# Side-chain replacements in a minibinder against a bacterial DOMON-like protein

Target, a DOMON-like domain-containing protein: MLVHKLREFEGLYDDEFQIQAGFSQQDVSYRLEFRLSGPLEKLLIPPKAQAPRFRDELWKRTCFEAFLGNKDSDAYWEFNFSPSRDWAIYRFKSYRERIEIDQLELIDLVIQQERYPGDLILKIDIKPKDLFKVDRVGLTTVLEHASQKTSYWALTHAREKPDFHAPESLIVSNF

Starting minibinder, 68 residues: SVPKEKRSPFVTQRYADQVKDPEKALVKFKKDIAQVEDPEQREMLREMIKDALEEVGLGDELKERLDQ

This is the structural model for those sequences.
Amino acid sequence: MLVHKLREFEGLYDDEFQIQAGFSQQDVSYRLEFRLSGPLEKLLIPPKAQAPRFRDELWKRTCFEAFLGNKDSDAYWEFNFSPSRDWAIYRFKSYRERIEIDQLELIDLVIQQERYPGDLILKIDIKPKDLFKVDRVGLTTVLEHASQKTSYWALTHAREKPDFHAPESLIVSNF
Amino acid sequence: SVPKEKRSPFVTQRYADQVKDPEKALVKFKKDIAQVEDPEQREMLREMIKDALEEVGLGDELKERLDQ
């Protein structure tokens, strides 16, 4: 899996934390990996849930995110993944125009979390019932700091405020 | 032992980058291994640290000392 370095919006934390993320598409599944390194004790990291499930508003805490679409459509999926292994999936017909539909039907969703001194790794395997080709990918992270500040990390930042949904932030795939 | 393809090269490289003084590195690495509560992840970390020591050319003696 090819990984990419995420950059913090203001550039204030790049010497202290490093985040790498990758996406790959298999015949029947998507795979994602997020790698966070640094002084994890300075972050607020949700503890593992007993029974991981869908939860809204995961982005209000430390959260890893993927935006999946293709070049032939303005539509995309947003995936949110918590260190707790809770998750959320949203559908958009275009930039921030959310469609209220049933959840993406999944054959399987596995979130594995590894935590070491100074490293947090989240590995995700997603088997949707209806796999679509992905060639536009956004990979992002929200870090909640113990100082009560929030930092926003993405492959690219092209706007005056953090905006993970911006079309410029979705890279045309060589994943 | 844990198969090499399951071990993270990301974590391995971060440990390899920390080896400047082998004796100080070994003390720190043993401490890090001991902090991992999950036995499977602890063994994973031990194997990745052994990979890191091999990468920097300090394999055999230091790898054995990690198991002590």

The target site comprised strand residues Gln20, Arg35, Ser37, Gln113 to Tyr116, Asp119 and Ile121, with nearby loop residues. All structures and outcomes described here were computed, and none was measured. Each mutant was made from the running best and compared with it.

## Helices 1 and 2 and the N-terminus

The first mutant changed binder Val11 to Phe and Gln35 to Asn. Val11 had packed against target Tyr116 and Asp119, and Gln35 against target Pro117. Predicted binding was greatly reduced, and no reliable complex emerged. A phenyl ring may have been too bulky beside Tyr116, although the two replacements could not be separated.

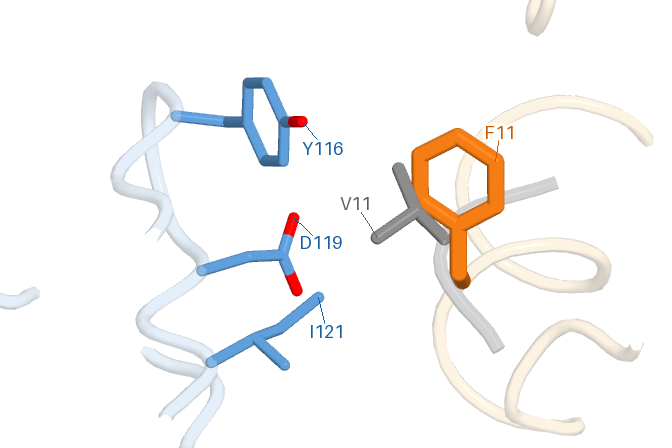
Val11 to Phe, laid onto the earlier pose near target Tyr116, Asp119 and Ile121, with the old side chain gray, the new one orange and target residues blue. Dashes in these pictures mark polar contacts in a single prediction; the text counts only contacts that most of the models share.

Changing Pro3 to Ser altered a binder loop residue that had no persistent contact with the target. Predicted binding was essentially unchanged. Serine also made no lasting contact, and the starting design remained the running best.

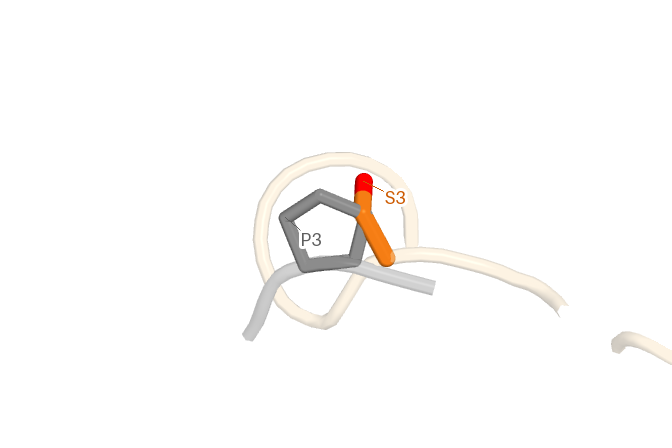
Pro3 to Ser, with no target residue close enough to be drawn.

## Helix 3 and the preceding loop

Binder Gln41 to Asp was combined with Met48 to Leu. Gln41 had hydrogen-bonded to the backbone of target Gln113 and Arg115 and lain against Glu114, while Met48 had rested on target Tyr116. The pair was predicted to strengthen binding and was carried forward. Asp41 kept the Arg115 hydrogen bond, packed against Glu114 and Tyr116, and formed a salt bridge with target Lys48, as did binder Asp38. Leu48 stayed on Tyr116. The new charge pairing plausibly contributed, but neither replacement was tested alone.

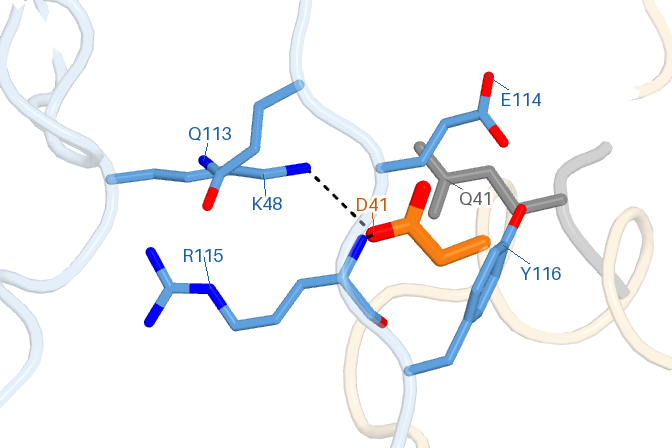
Gln41 to Asp, with target Lys48 and Gln113 to Tyr116.

Replacing binder Asp38 with His altered one partner in those salt bridges to target Lys48. This mutant scored below the running best. Histidine merely lay against the lysine, and binder Val36 lost contact with target Tyr116. The largely neutral ring apparently offered too little in exchange for the charge pair.

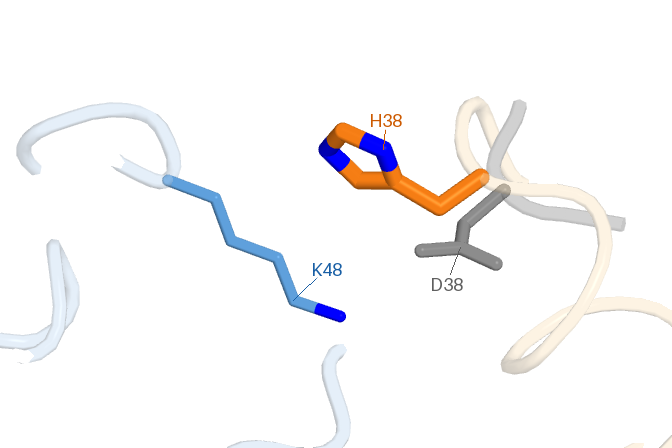
Asp38 to His, beside target Lys48.

## The strand surface and target Tyr116

Binder Phe10 to Tyr was paired with Met44 to Phe. Phe10 had packed on target Arg35 and Ile121, whereas Met44 had only grazed Glu114 and Tyr116. Predicted binding was weaker. Tyr10 kept the packing and added a hydrogen bond to target Ser37, and Phe44 settled against Tyr116. Binder Arg7 and Ser8 reached target Glu114, but the Asp38 salt bridge and the Val36 contact with Tyr116 disappeared. The larger side chains may have shifted the binder enough to cancel their local gains.

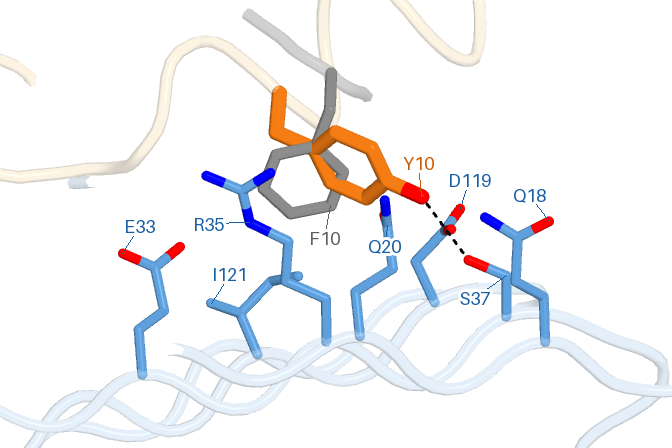
Phe10 to Tyr, among target residues including Arg35, Ser37 and Ile121.

Another mutant carried binder Val11 to Ala and Asp41 to Ile. Val11 had touched target Tyr116 and Asp119, and Asp41 had held target Lys48 and the Arg115 backbone. These replacements were expected to hurt binding severely, and the binder could not be placed with confidence. Alanine offers less packing surface, and an isoleucine side chain forms neither salt bridges nor hydrogen bonds, so either could have been responsible.

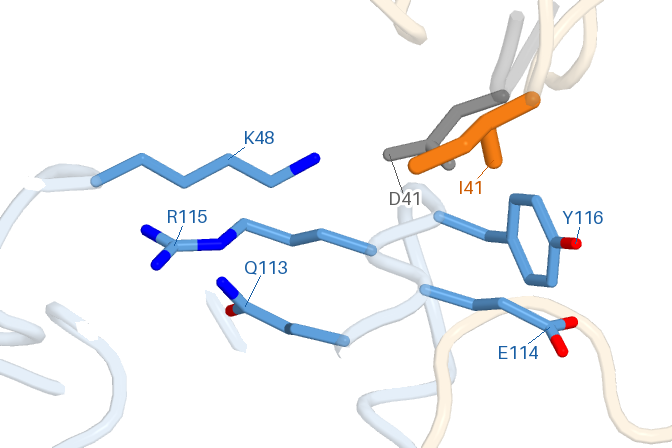
Asp41 to Ile, laid onto the earlier pose near target Lys48 and Gln113 to Tyr116.

Leu45 to His changed a single binder side chain that had packed against target Tyr116. Predicted binding was far weaker, with no dependable model of the complex. This position probably needed a nonpolar surface against the tyrosine ring, which the flat, polar imidazole supplied poorly.

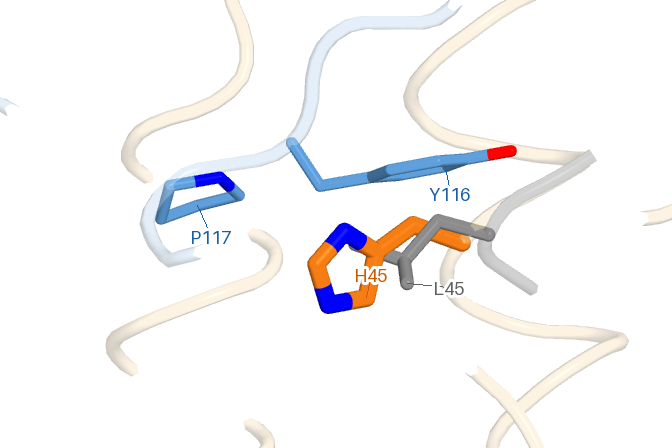
Leu45 to His, near target Tyr116 and Pro117.

Binder Val11 to Lys was tested with Gln35 to Met, at the contacts with target Tyr116 and Asp119 and with Pro117, respectively. The mutant scored far below the running best, and its placement was uncertain. Lysine might have paired with Asp119, but the cost of putting a charge into a packed position may have been greater. An effect of Met35 could not be excluded.

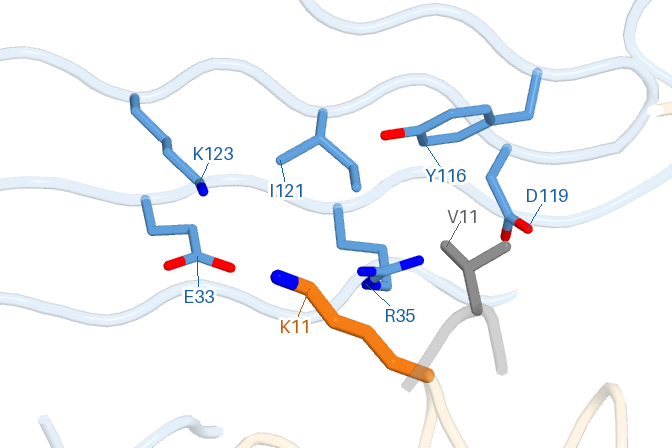
Val11 to Lys, among target residues including Arg35, Tyr116, Asp119 and Ile121.

Changing binder Leu48 to Tyr affected another contact with target Tyr116. The replacement was predicted to weaken binding. Tyr48 still packed there and hydrogen-bonded to target Glu114, but binder Val11 lost contact with Asp119 and Val36 with Tyr116. The long aromatic side chain may have disturbed the neighboring packing by more than its hydrogen bond repaid.

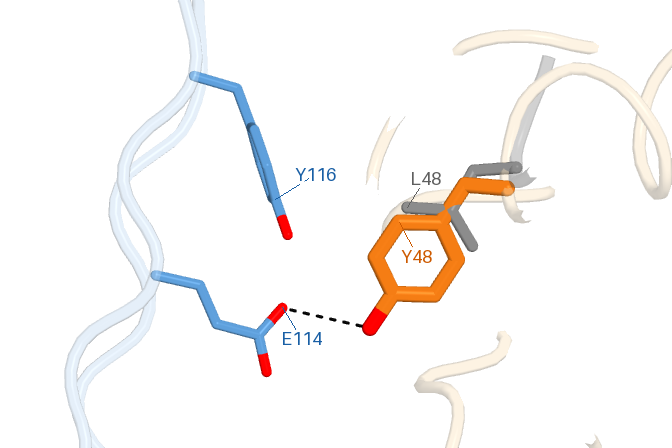
Leu48 to Tyr, with target Glu114 and Tyr116.

Val11 to Ile added one carbon to the binder side chain lying on target Tyr116 and Asp119. Predicted binding stayed about level. Isoleucine kept both contacts and also reached target Ile121, suggesting room for a slightly larger branched residue but little benefit from it. Valine was retained.

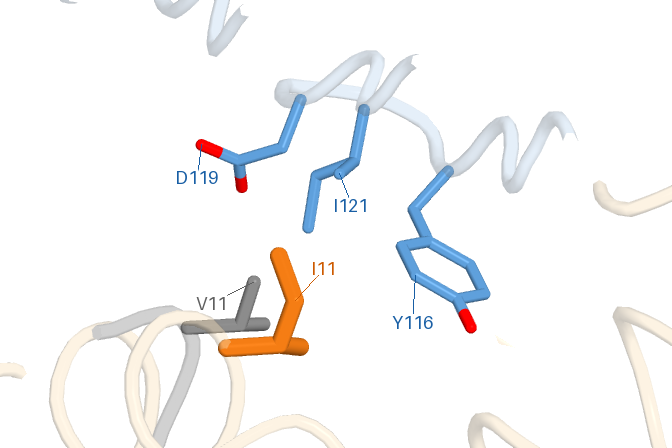
Val11 to Ile, with target Tyr116, Asp119 and Ile121.

## Target Lys48, Asp119 and the surrounding contacts

Binder Asp38 to Tyr changed the loop residue that had formed a salt bridge with target Lys48. Predicted binding was improved, and this mutant became the running best. Tyr38 hydrogen-bonded to the Lys48 backbone and packed against both Lys48 and target Arg115. Binder Glu40 now paired with the lysine, Asp41 gained packing on Arg115, and Arg14 hydrogen-bonded to target Ser37. Tyrosine probably succeeded where histidine had not because it reached farther, adding contacts while a neighbor took over the charge pairing.

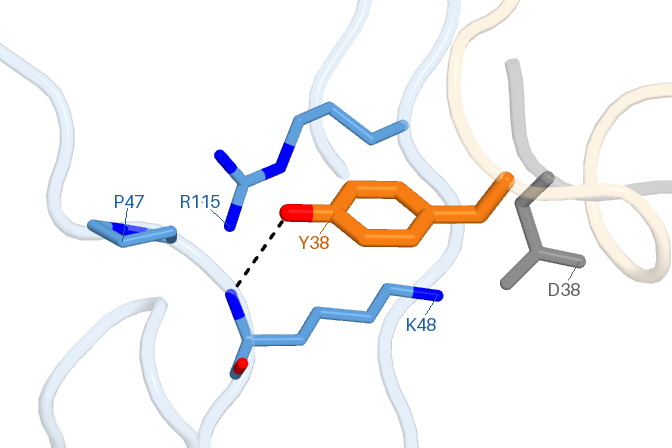
Asp38 to Tyr, with target Pro47, Lys48 and Arg115.

Binder Phe10 to Gln and Leu45 to Arg were introduced together. Phe10 had lain on target Arg35 and Ile121, and Leu45 on Tyr116. Predicted binding was drastically reduced, leaving no trustworthy bound arrangement. Both replacements put polar groups at hydrophobic contacts. The result fitted the earlier sensitivity of position 45, although it did not isolate either change.

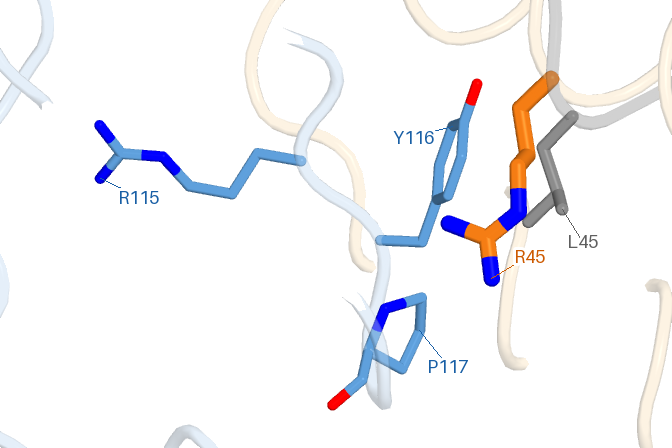
Leu45 to Arg, laid onto the earlier pose near target Arg115, Tyr116 and Pro117.

The next mutant combined binder Arg14 to Gln with Glu40 to Met. Arg14 had formed a salt bridge with target Asp119 and a hydrogen bond with Ser37, while Glu40 had paired with target Lys48. The combination was expected to hurt binding. Gln14 managed only a hydrogen bond to Asp119, and Met40 made no sustained contact. Losing the salt bridges was the likely cause, though their separate contributions were unknown.

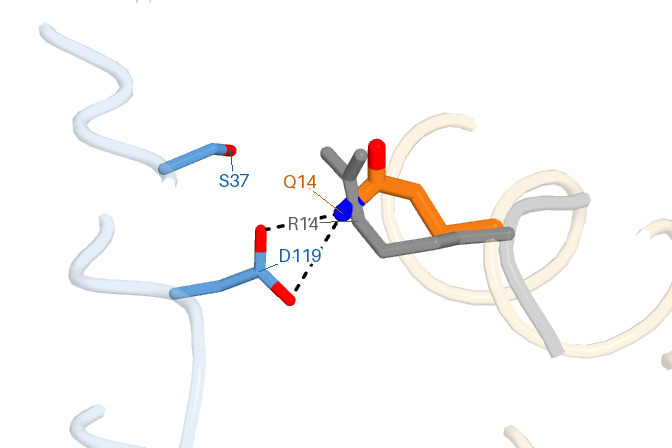
Arg14 to Gln, with target Ser37 and Asp119.

Binder Tyr38 to Asp, a reversion, was accompanied by Leu48 to His. Tyr38 had contacted target Lys48 and Arg115, and Leu48 had packed on Tyr116. Predicted binding was about the same, so the running best stood. Asp38 regained its salt bridge as Glu40 lost its own, while His48 packed on Tyr116 and hydrogen-bonded to target Glu114. Since Asp38 had earlier scored below Tyr38, His48 may have compensated, perhaps because its smaller ring fitted more easily than Tyr48 had.

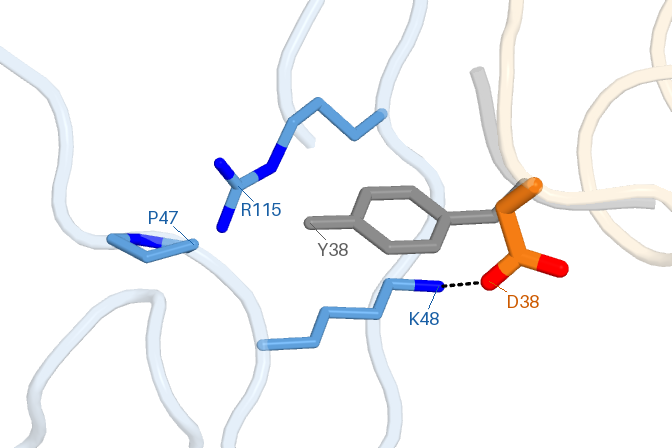
Tyr38 to Asp, with target Pro47, Lys48 and Arg115.

## Other positions along helices 1 and 3

Binder Tyr15 to Arg was tested with Met44 to Glu. Tyr15 had no regular target contact, and Met44 by now packed on target Tyr116. The mutant was predicted to weaken binding sharply, and no convincing complex was obtained. Glu44 may have been unfavorable beside the tyrosine ring and the like-charged target Glu114, or losing Tyr15 may have disturbed the binder's own fold.

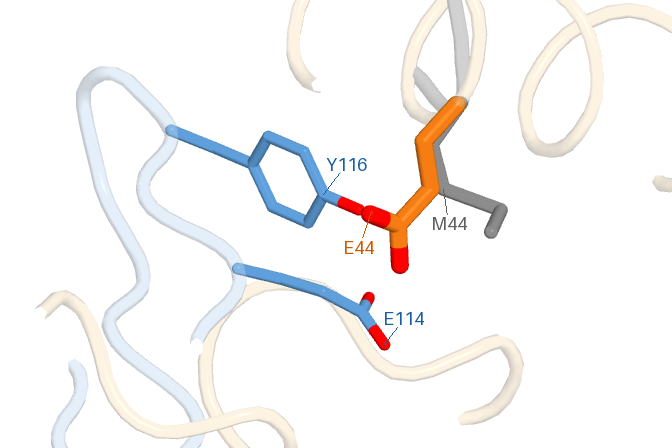
Met44 to Glu, laid onto the earlier pose near target Glu114 and Tyr116.

Glu47 to Gln and Glu55 to Lys changed binder residues that had not consistently touched the target. Predicted binding was stronger, and both replacements were kept. Neither new side chain made a lasting contact. Binder Val11 gained packing on target Ile121, while the hydrogen bonds from Ser8 to target Glu114 and from Arg14 to target Ser37 were lost. The contacts did not explain the gain, although reduced negative charge might have eased the approach to a site containing acidic residues.

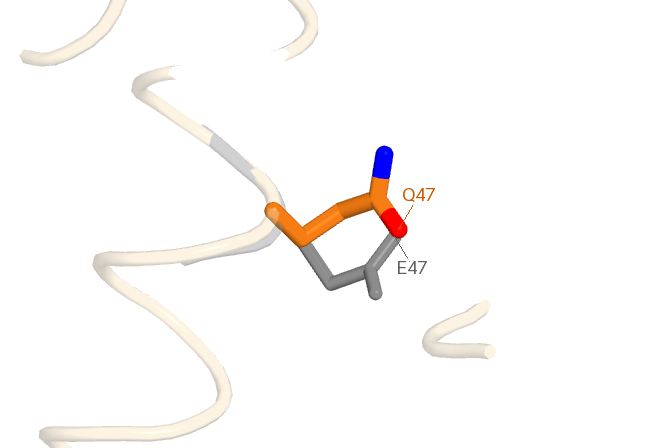
Glu47 to Gln, with no target residue close enough to be drawn.

## The resulting interface

The best design overall carried Asp38 to Tyr, Gln41 to Asp, Glu47 to Gln, Met48 to Leu and Glu55 to Lys. Its interface was modelled with confidence, and its predicted binding was much stronger than that of the starting design.

Final sequence: SVPKEKRSPFVTQRYADQVKDPEKALVKFKKDIAQVEYPEDREMLRQLIKDALEKVGLGDELKERLDQ

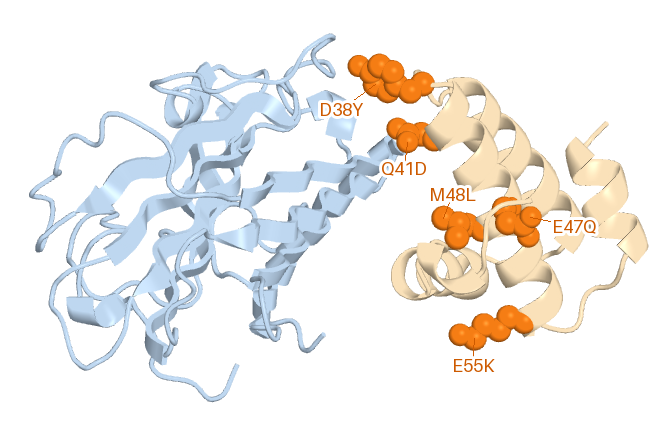
The final complex, with the target pale blue, the binder pale orange and side chains that differ from the start as orange spheres.

The predictions favored mostly nonpolar packing around target Tyr116, supplied by binder Val11, Leu45 and Leu48, with Phe10 covering target Arg35 and Ile121. Leu45 had the clearest individual support. Position 11 accepted valine or isoleucine, and position 48 appeared to tolerate histidine as well as leucine.

Around this center, the favored design used complementary charges: binder Arg14 against target Asp119, and binder Glu40 and Asp41 against target Lys48. Asp41 also bonded to the target Arg115 backbone, and Tyr38 combined packing with a hydrogen bond to the Lys48 backbone.

The predictions argued against histidine at binder positions 38 and 45 and tyrosine at 48. Less directly, through paired replacements, they disfavored polar or charged residues at 10, 11, 44 and 45, a large size change at 11, and removal of the charges at 14, 40 and 41. An added hydrogen bond was not enough where neighboring contacts were lost.